Interface changes in a nanobody designed against a DUF5082 domain-containing protein

The target, from Rossellomorea marisflavi, has the sequence MERELKRSKYLAEAAALTNNLENVREALIEFEDSAGLFRHTNQTYSSEWSGKTRQAYDSLVEELNQTEQIVYDVHRELMAEINSEIDRLFEKVRELK

The starting nanobody, numbered sequentially along its chain, is QVQLQESGGGLVQPGGSLRLSCAASGRTDSIFVASWFRQAPGKEREFVAVAFFVEGVTFYADSVQGRFTVSRDDAKNTVYLQMNSLKPEDTAVYYCAIQQLTPSGGRQTYWGQGTQVTVSS

Here is the predicted structure of the unmutated complex.
Amino acid sequence: MERELKRSKYLAEAAALTNNLENVREALIEFEDSAGLFRHTNQTYSSEWSGKTRQAYDSLVEELNQTEQIVYDVHRELMAEINSEIDRLFEKVRELK
Amino acid sequence: QVQLQESGGGLVQPGGSLRLSCAASGRTDSIFVASWFRQAPGKEREFVAVAFFVEGVTFYADSVQGRFTVSRDDAKNTVYLQMNSLKPEDTAVYYCAIQQLTPSGGRQTYWGQGTQVTVSS
């Protein structure tokens, strides 16, 4: 009886983490779509414009590019951690026989 | 490498039934975990079901419990979602995902592209 409760608990946690993994994956896809649209728009205007306002714009674009990389890295790390936790839960289920 | 193809979506009247398929190609290993999600227009993607085939248990969202059933056919390397007593609220794009073990004992997840289900009179 106690083993059946623990097995059910671990599998329910794995189900919840499977849902979380999809949510993180979808969030990254939506972020990539937005970042791609911004890069396209920036390329369209970059040669037609100069001066101090352009220099401020270029600095912001560089900051956004660096932020984009951090966002990718954090999502990839989070997804890896979720997968590792699911693996650990399955190991616990197998140990309960 | 695994490729997923979802099929079986379409237009159905309320109270009707549909059977979605998620066929995996490229590998012959058994599918040990399968998940279904759905996304209605203007809404966030929502959990529908997850089946742990080795453990013999499936978890369903409350909104579909008792109406939807997940199964698999190992010979065809295909996962199914049987949807009965369909309601207009079930209208969405349905997505599948599967997990297979790698030769090194790890786990690899593969995602489908979605199939449209529309429940309307």
């Amino acid at each position: 009886m106690e083993r059946e409760l623990k097995r059910s608990k671990y599998l329910a946690e794995a189900a919840a983490l499977t849902n979380n993994l999809e949510n993180v994956r979808e969030a990254l896809i939506e972020f990539e779509d937005s970042a791609g649209l911004f890069r396209h728009t920036n390329q369209t205007y970059s040669s037609e414009w100069s001066g101090k306002t352009r220099q401020a714009y270029d600095s912001l674009v560089e900051e956004l590019n660096q932020t984009e990389q951090i966002v990718y890295d954090v999502h990839r790390e989070l997804m890896a951690e979720i997968n590792s936790e699911i693996d650990r839960l399955f190991e616990k289920v197998r140990e309960l026989k | 490498q695994v490729q997923l193809q979802e099929s079986g979506g379409g237009l159905v009247q309320p109270g009707g039934s549909l059977r979605l398929s998620c066929a995996a190609s490229g590998r012959t290993d058994s599918i040990f975990v399968a998940s279904w999600f759905r996304q209605a227009p203007g809404k966030e993607r929502e959990f529908v079901a997850v089946a742990f085939f080795v453990e013999g248990v499936t978890f369903y969202a409350d909104s579909v419990q008792g109406r939807f059933t997940v199964s698999r056919d190992d010979a065809k390397n295909t996962v199914y979602l049987q949807m009965n007593s369909l309601k207009p609220e079930d209208t969405a794009v349905y997505y599948c995902a599967i997990q297979q073990l790698t030769p090194s004992g790890g786990r690899q997840t593969y995602w489908g592209q979605g199939t449209q289900v529309t429940v309307s009179s």

The site is a largely helical surface formed by two stretches of the target, R7 to E26 and N83 to K97. All structures and binding outcomes here are computed predictions, not measurements. Each mutant is built on and compared with the current lead, initially the starting nanobody, which has no reliable pose. Residues are the binder's unless assigned to the target.

E55S+F59M+R107S alters two CDR2 residues and one in CDR3, none with known contacts. The mutant scores below the start and is set aside. It also lacks a reliable pose, so contacts offer no explanation.

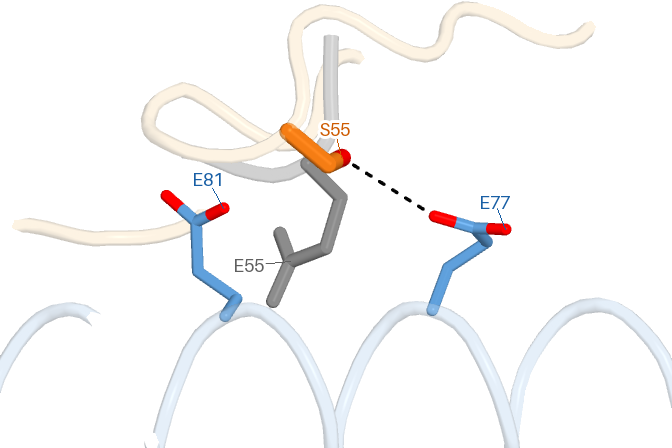
E55S near target E77 and E81, with the old binder laid onto the new pose; in close-ups the old side chain is gray, the new one orange and target residues blue. Each close-up shows one of several predicted models, with close polar atoms joined by dashes; the description keeps to bonds found in a majority of the models.

F52L+E55D+Q99S shortens two CDR2 side chains and one in CDR3, again without known contacts. It is predicted to boost binding greatly and becomes the current lead. A defined pose appears: L52 rests against target L11 and V93, D55 forms salt bridges with target R7 and K97, and S99 makes no consistent contact. Leucine on a hydrophobic patch and a carboxylate between two positive groups plausibly anchor CDR2, although no change is tested alone.

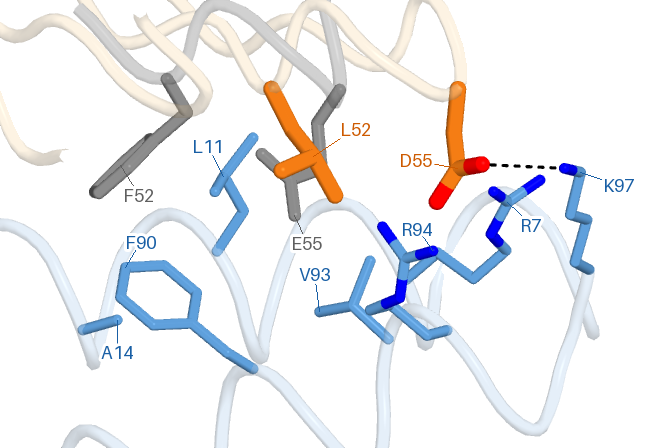
E55D and F52L with target R7, L11, V93 and K97.

L52R+V54F+G56D replaces the CDR2 leucine touching target L11 and V93, plus two neighbors without steady contacts. Predicted affinity decreases sharply, and the pose becomes uncertain. Arginine probably suits the nonpolar patch poorly, and losing glycine may restrict the loop.

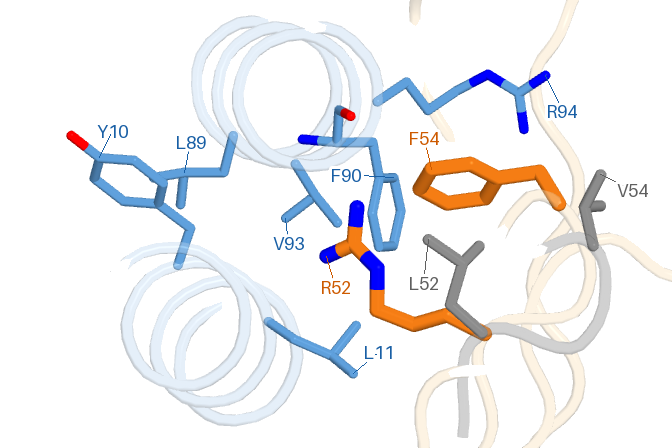
L52R and V54F, overlaid on the lead's pose, near target L11, F90 and V93.

In V50L+L52R+F59Y, the original CDR2 residues touch target L11 and A15, L11 and V93, and S8 and A12, respectively. The mutant comes out far behind in the prediction, with no dependable pose. L52R is again a suspect, but extra bulk at 50 or 59 could also crowd the helix.

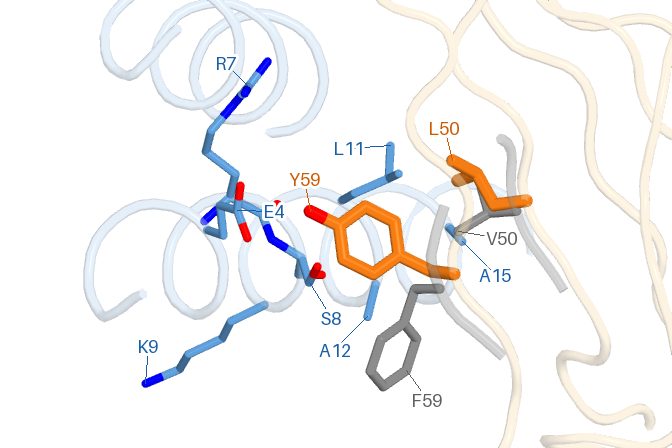
F59Y and V50L, overlaid on the lead's pose, near target S8, L11, A12 and A15.

S35T+L52F+R107Y changes a CDR1 serine grazing target A15, the leucine on target L11 and V93, and a CDR3 arginine. That arginine hydrogen-bonds to target N83, including its backbone, lies against target I86 and F90, and pairs with target D87. The mutant scores far below the current lead and cannot be placed reliably. Tyrosine cannot supply the salt bridge, and phenylalanine returns position 52 to its starting form; either may matter.

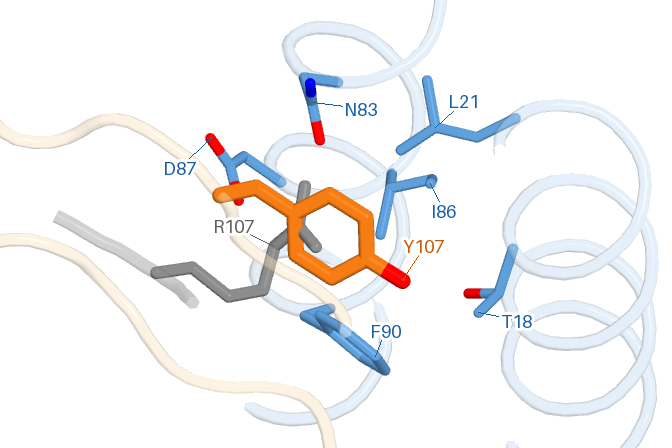
R107Y, overlaid on the lead's pose, near target N83, I86, D87 and F90.

F32D+D55E+L101K replaces a CDR1 ring on target F90, the aspartate bridging target R7 and K97, and a CDR3 leucine without steady contact. Predicted affinity decreases. D32 and E55 both pair with target R94, and K101 with target D87, but the bridges from 55 to target R7 and K97 are lost, as is V50's contact with target A15. The new ion pairs apparently do not repay these losses and the missing ring.

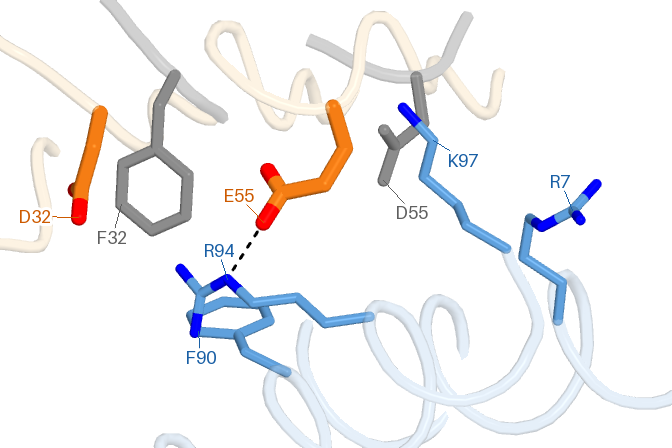
D55E and F32D with target R7, F90, R94 and K97.

S35A+D55Q+F59P alters residues that graze target A15, bridge target R7 and K97, and cover target S8 and A12. It is predicted to diminish binding greatly, leaving no clear pose. Glutamine lacks the charge for salt bridges, and proline may distort the strand while removing a ring.

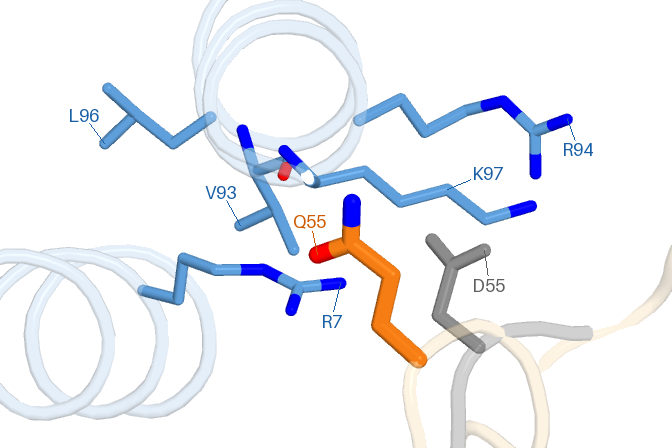
D55Q, overlaid on the lead's pose, near target R7 and K97.

L52I+L101R+T109D changes the leucine on target L11 and V93, the uninvolved L101, and a CDR3 threonine brushing target T18. The mutant falls far behind in the prediction. Yet I52 keeps both partners, R101 finds no steady one, and D109 brushes target T18 and L21. The contacts do not explain the loss.

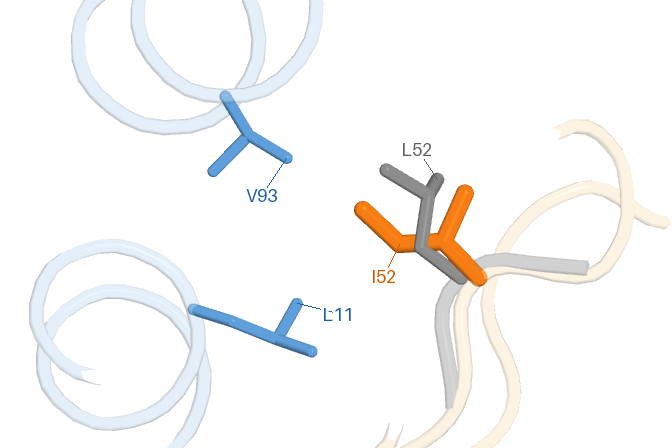
L52I with target L11 and V93.

V50F+V54A+R107F replaces the valine on target L11 and A15, a valine without steady contact, and the arginine spanning target N83 to F90. Predicted affinity decreases steeply, and no pose is well supported. A ring may be too large at 50, while F107 gives up the polar bonds.

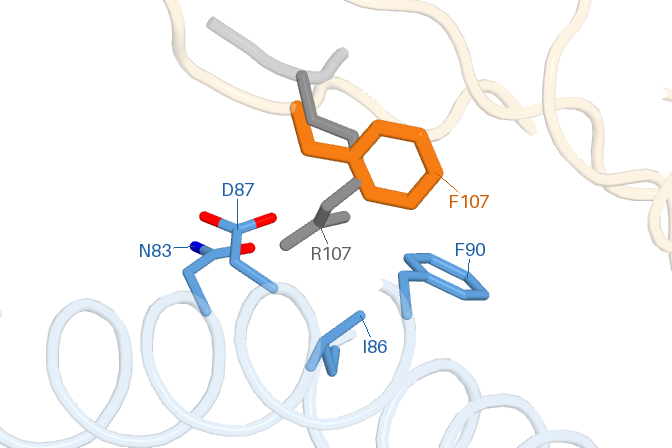
R107F, overlaid on the lead's pose, near target N83, I86, D87 and F90.

With F32K+D55S+R107F, the residues changed touch target F90, R7 and K97, and the N83 to F90 stretch. This mutant scores far below the current lead and has no settled pose. Two salt-bridging side chains disappear together, and K32 may be repelled by target R94.

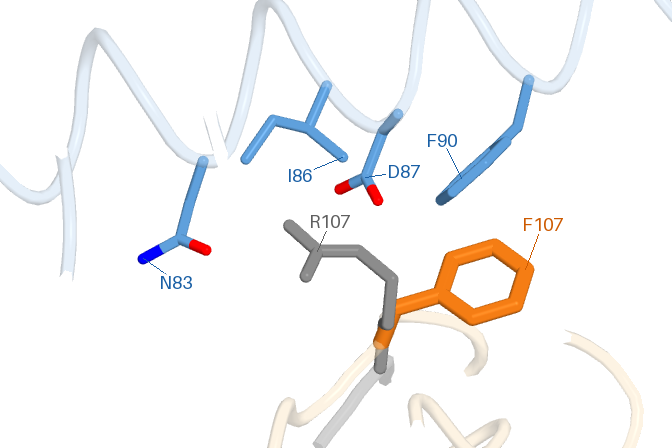
R107F, overlaid on the lead's pose, beside target D87 and F90.

F32D+R107I+T109V replaces two residues that lie against target F90 and one that brushes target T18. It comes out far behind in the prediction, without a trustworthy pose. Losing both the ring at 32 and the bonds of R107 plausibly weakens the hold on this helix.

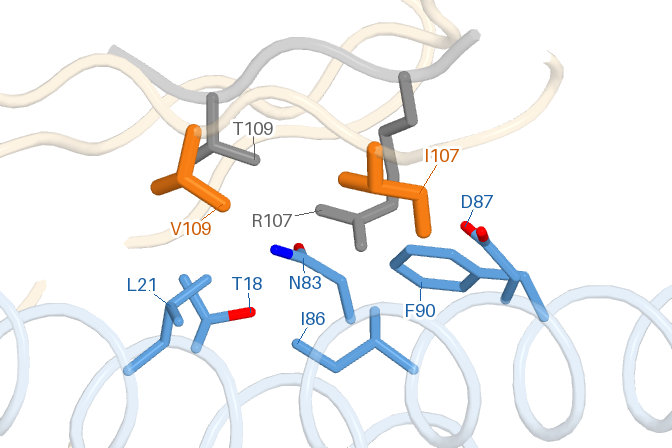
R107I and T109V, overlaid on the lead's pose, near target T18, D87 and F90.

S35D+D55E+T109G alters light contacts with target A15 and T18, along with the bridges to target R7 and K97. Predicted affinity decreases greatly, and placement is uncertain. A charge beside target A15 may be costly, and glutamate's extra carbon may misplace the carboxylate at 55.

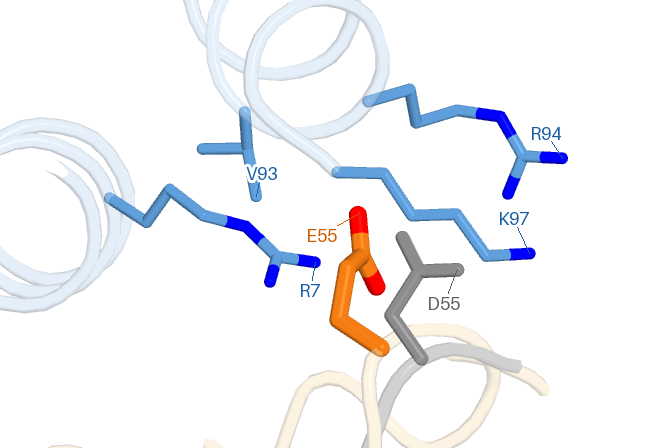
D55E, overlaid on the lead's pose, near target R7, R94 and K97.

F32L+D55E+F59Y changes the ring on target F90, the acid between target R7 and K97, and the ring on target S8 and A12. The mutant scores far below the current lead. Y59 keeps its partners and adds target L11, but L32 loses steady contact, E55 again switches to target R94, and V50 leaves target A15. This suggests that length matters at 55 as well as charge.

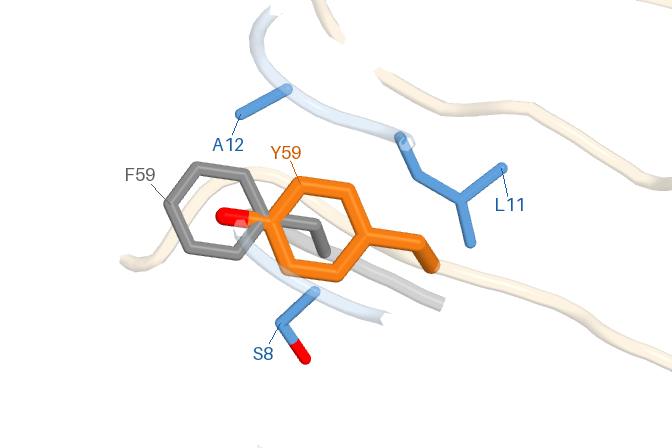
F59Y with target S8, L11 and A12.

V50L+L52H+F59W replaces three CDR2 residues covering target S8, L11, A12, A15 and V93. It is predicted to diminish binding substantially. The pose shifts: L50 and H52 move onto target F90, which F32 leaves, W59 touches target L11 and A12, and D55 loses target R7 while gaining R94. The larger side chains probably do not fit the original arrangement.

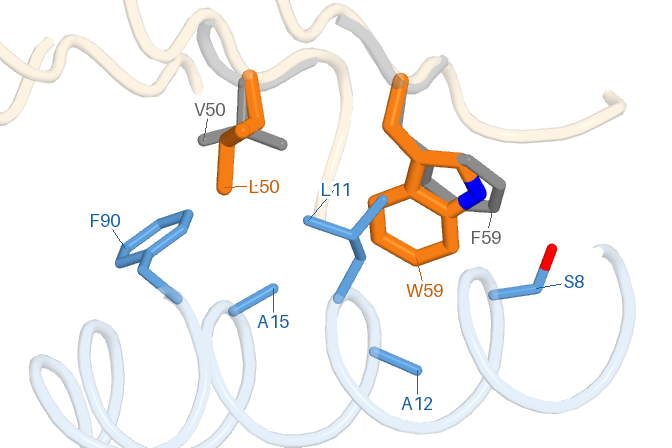
F59W and V50L near target L11, A12 and F90, with the old binder laid onto the new pose.

F32L+S35Q+D55L alters contacts with target F90, A15, and the R7 and K97 pair. The prediction puts this mutant far behind, with its pose unresolved. Leucine cannot balance the two positive charges, and the smaller L32 may fall short of target F90.

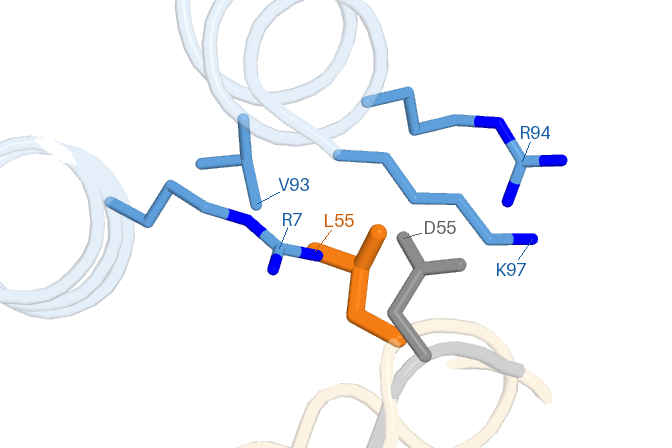
D55L, overlaid on the lead's pose, near target R7 and K97.

S35Y+T58F+R107F replaces the serine grazing target A15, a CDR2 threonine grazing target S8 and L11, and the arginine bonded to target N83 and D87. Predicted affinity is essentially unchanged, and the current lead is kept. Y35 rests on target A15 and T18 and hydrogen-bonds to the latter, F107 lies against target D87 and F90, and F58 only skims target S8. These gains may offset the lost arginine bonds and reduced CDR2 packing, so R107 is not indispensable in every context.

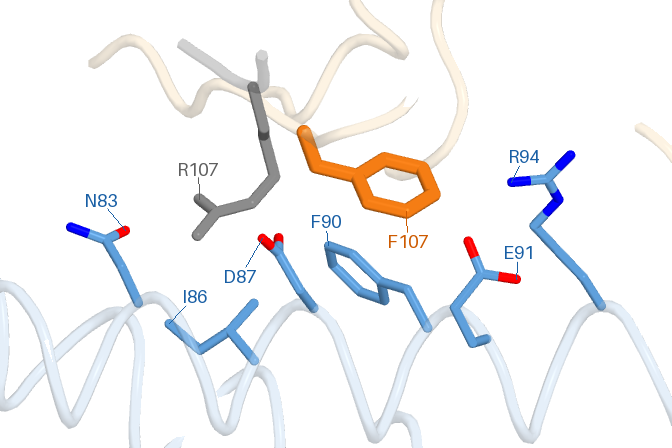
R107F with target N83, I86, D87 and F90.

V50H+T58I+R107G changes the valine on target L11 and A15, the threonine near target S8 and L11, and the arginine along target N83 to F90. It scores far below the current lead and yields no convincing pose. Glycine offers neither polar side-chain bonds nor packing, and histidine may be too bulky or polar at 50.

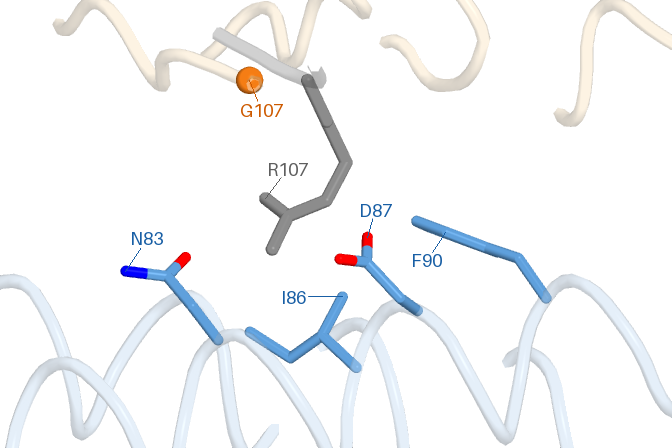
R107G, overlaid on the lead's pose, near target N83, D87 and F90.

V54E+D55E+R107N alters a valine without steady contact and the residues paired with target R7, K97 and D87. A large decrease in affinity is predicted, with no firm pose. Asparagine is short and neutral, and any benefit from an acid at 54 may be outweighed by the other changes.

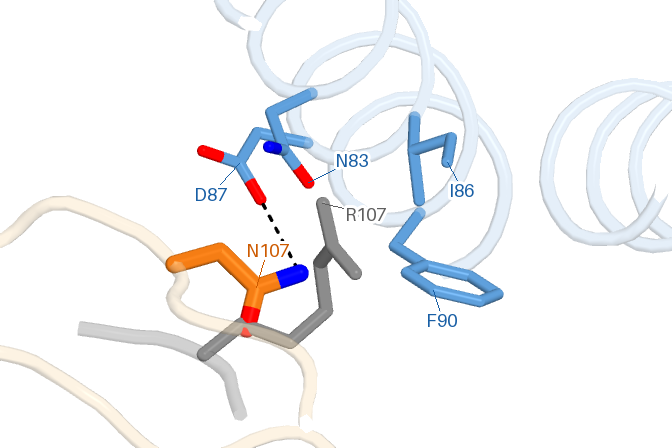
R107N with target N83, I86, D87 and F90.

F53L+V54D+T109D changes two CDR2 residues without steady contacts and the threonine brushing target T18. Predicted affinity increases, and the mutant becomes the current lead. D54 takes over the salt bridge to target K97, while D55 keeps target R7. L53 makes no consistent contact, D109 only grazes target T18 and L21, and V57 leaves target L11. Giving each positive residue its own aspartate is a plausible reason, though the changes are not separated.

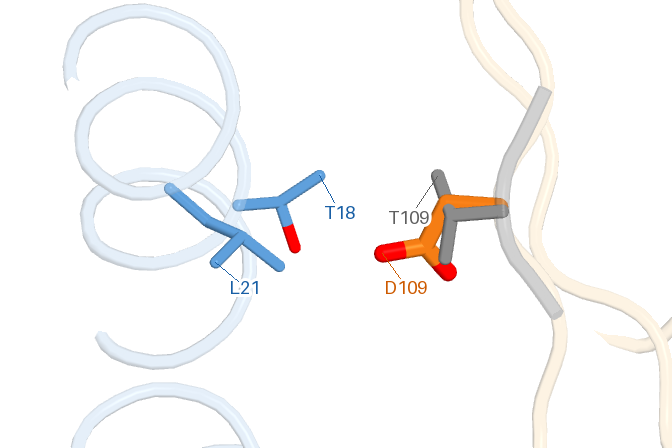
T109D with target T18 and L21.

The best design overall carries F52L+F53L+V54D+E55D+Q99S+T109D, scores far above the start, and has a confidently predicted interface. Its sequence is QVQLQESGGGLVQPGGSLRLSCAASGRTDSIFVASWFRQAPGKEREFVAVALLDDGVTFYADSVQGRFTVSRDDAKNTVYLQMNSLKPEDTAVYYCAISQLTPSGGRQDYWGQGTQVTVSS

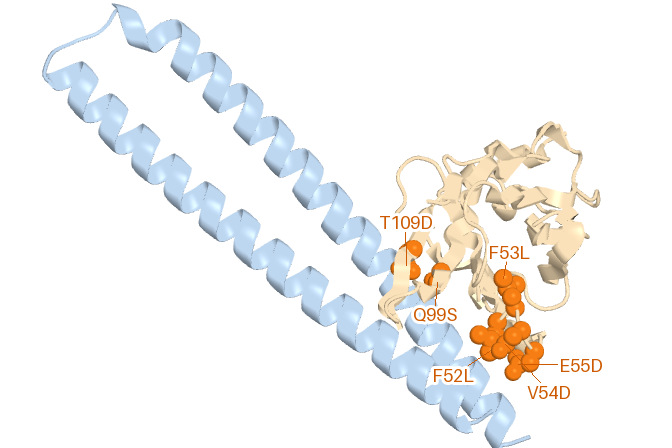
The final complex, with the target pale blue, the binder pale orange and side chains that differ from the start as orange spheres.

The predictions favor short acids at 54 and 55, facing target K97 and R7, and nonpolar packing by V50, V57 and F59 along target R7 to A15. Leucine is favored at 52, although it is not among the final model's main contacts. Target F90 is covered by F32, V33 and R107, whose long, positive side chain also bonds to target N83 and D87. The untested framework residues complete the interface: F37, F47 and W111 lie along target A15 to E22, while R45 hydrogen-bonds to target N19 and N23 and pairs with target E26.

Because changes always come in groups, the cautions are inferences. The predictions disfavor enlarging V50, replacing the rings at 32 or 59, exchanging L52, and lengthening or neutralizing D55. They also favor keeping R107, whose replacement breaks even only in the mutant carrying Y35 and F58. Additional salt bridges are not enough when existing ones and nearby packing are lost.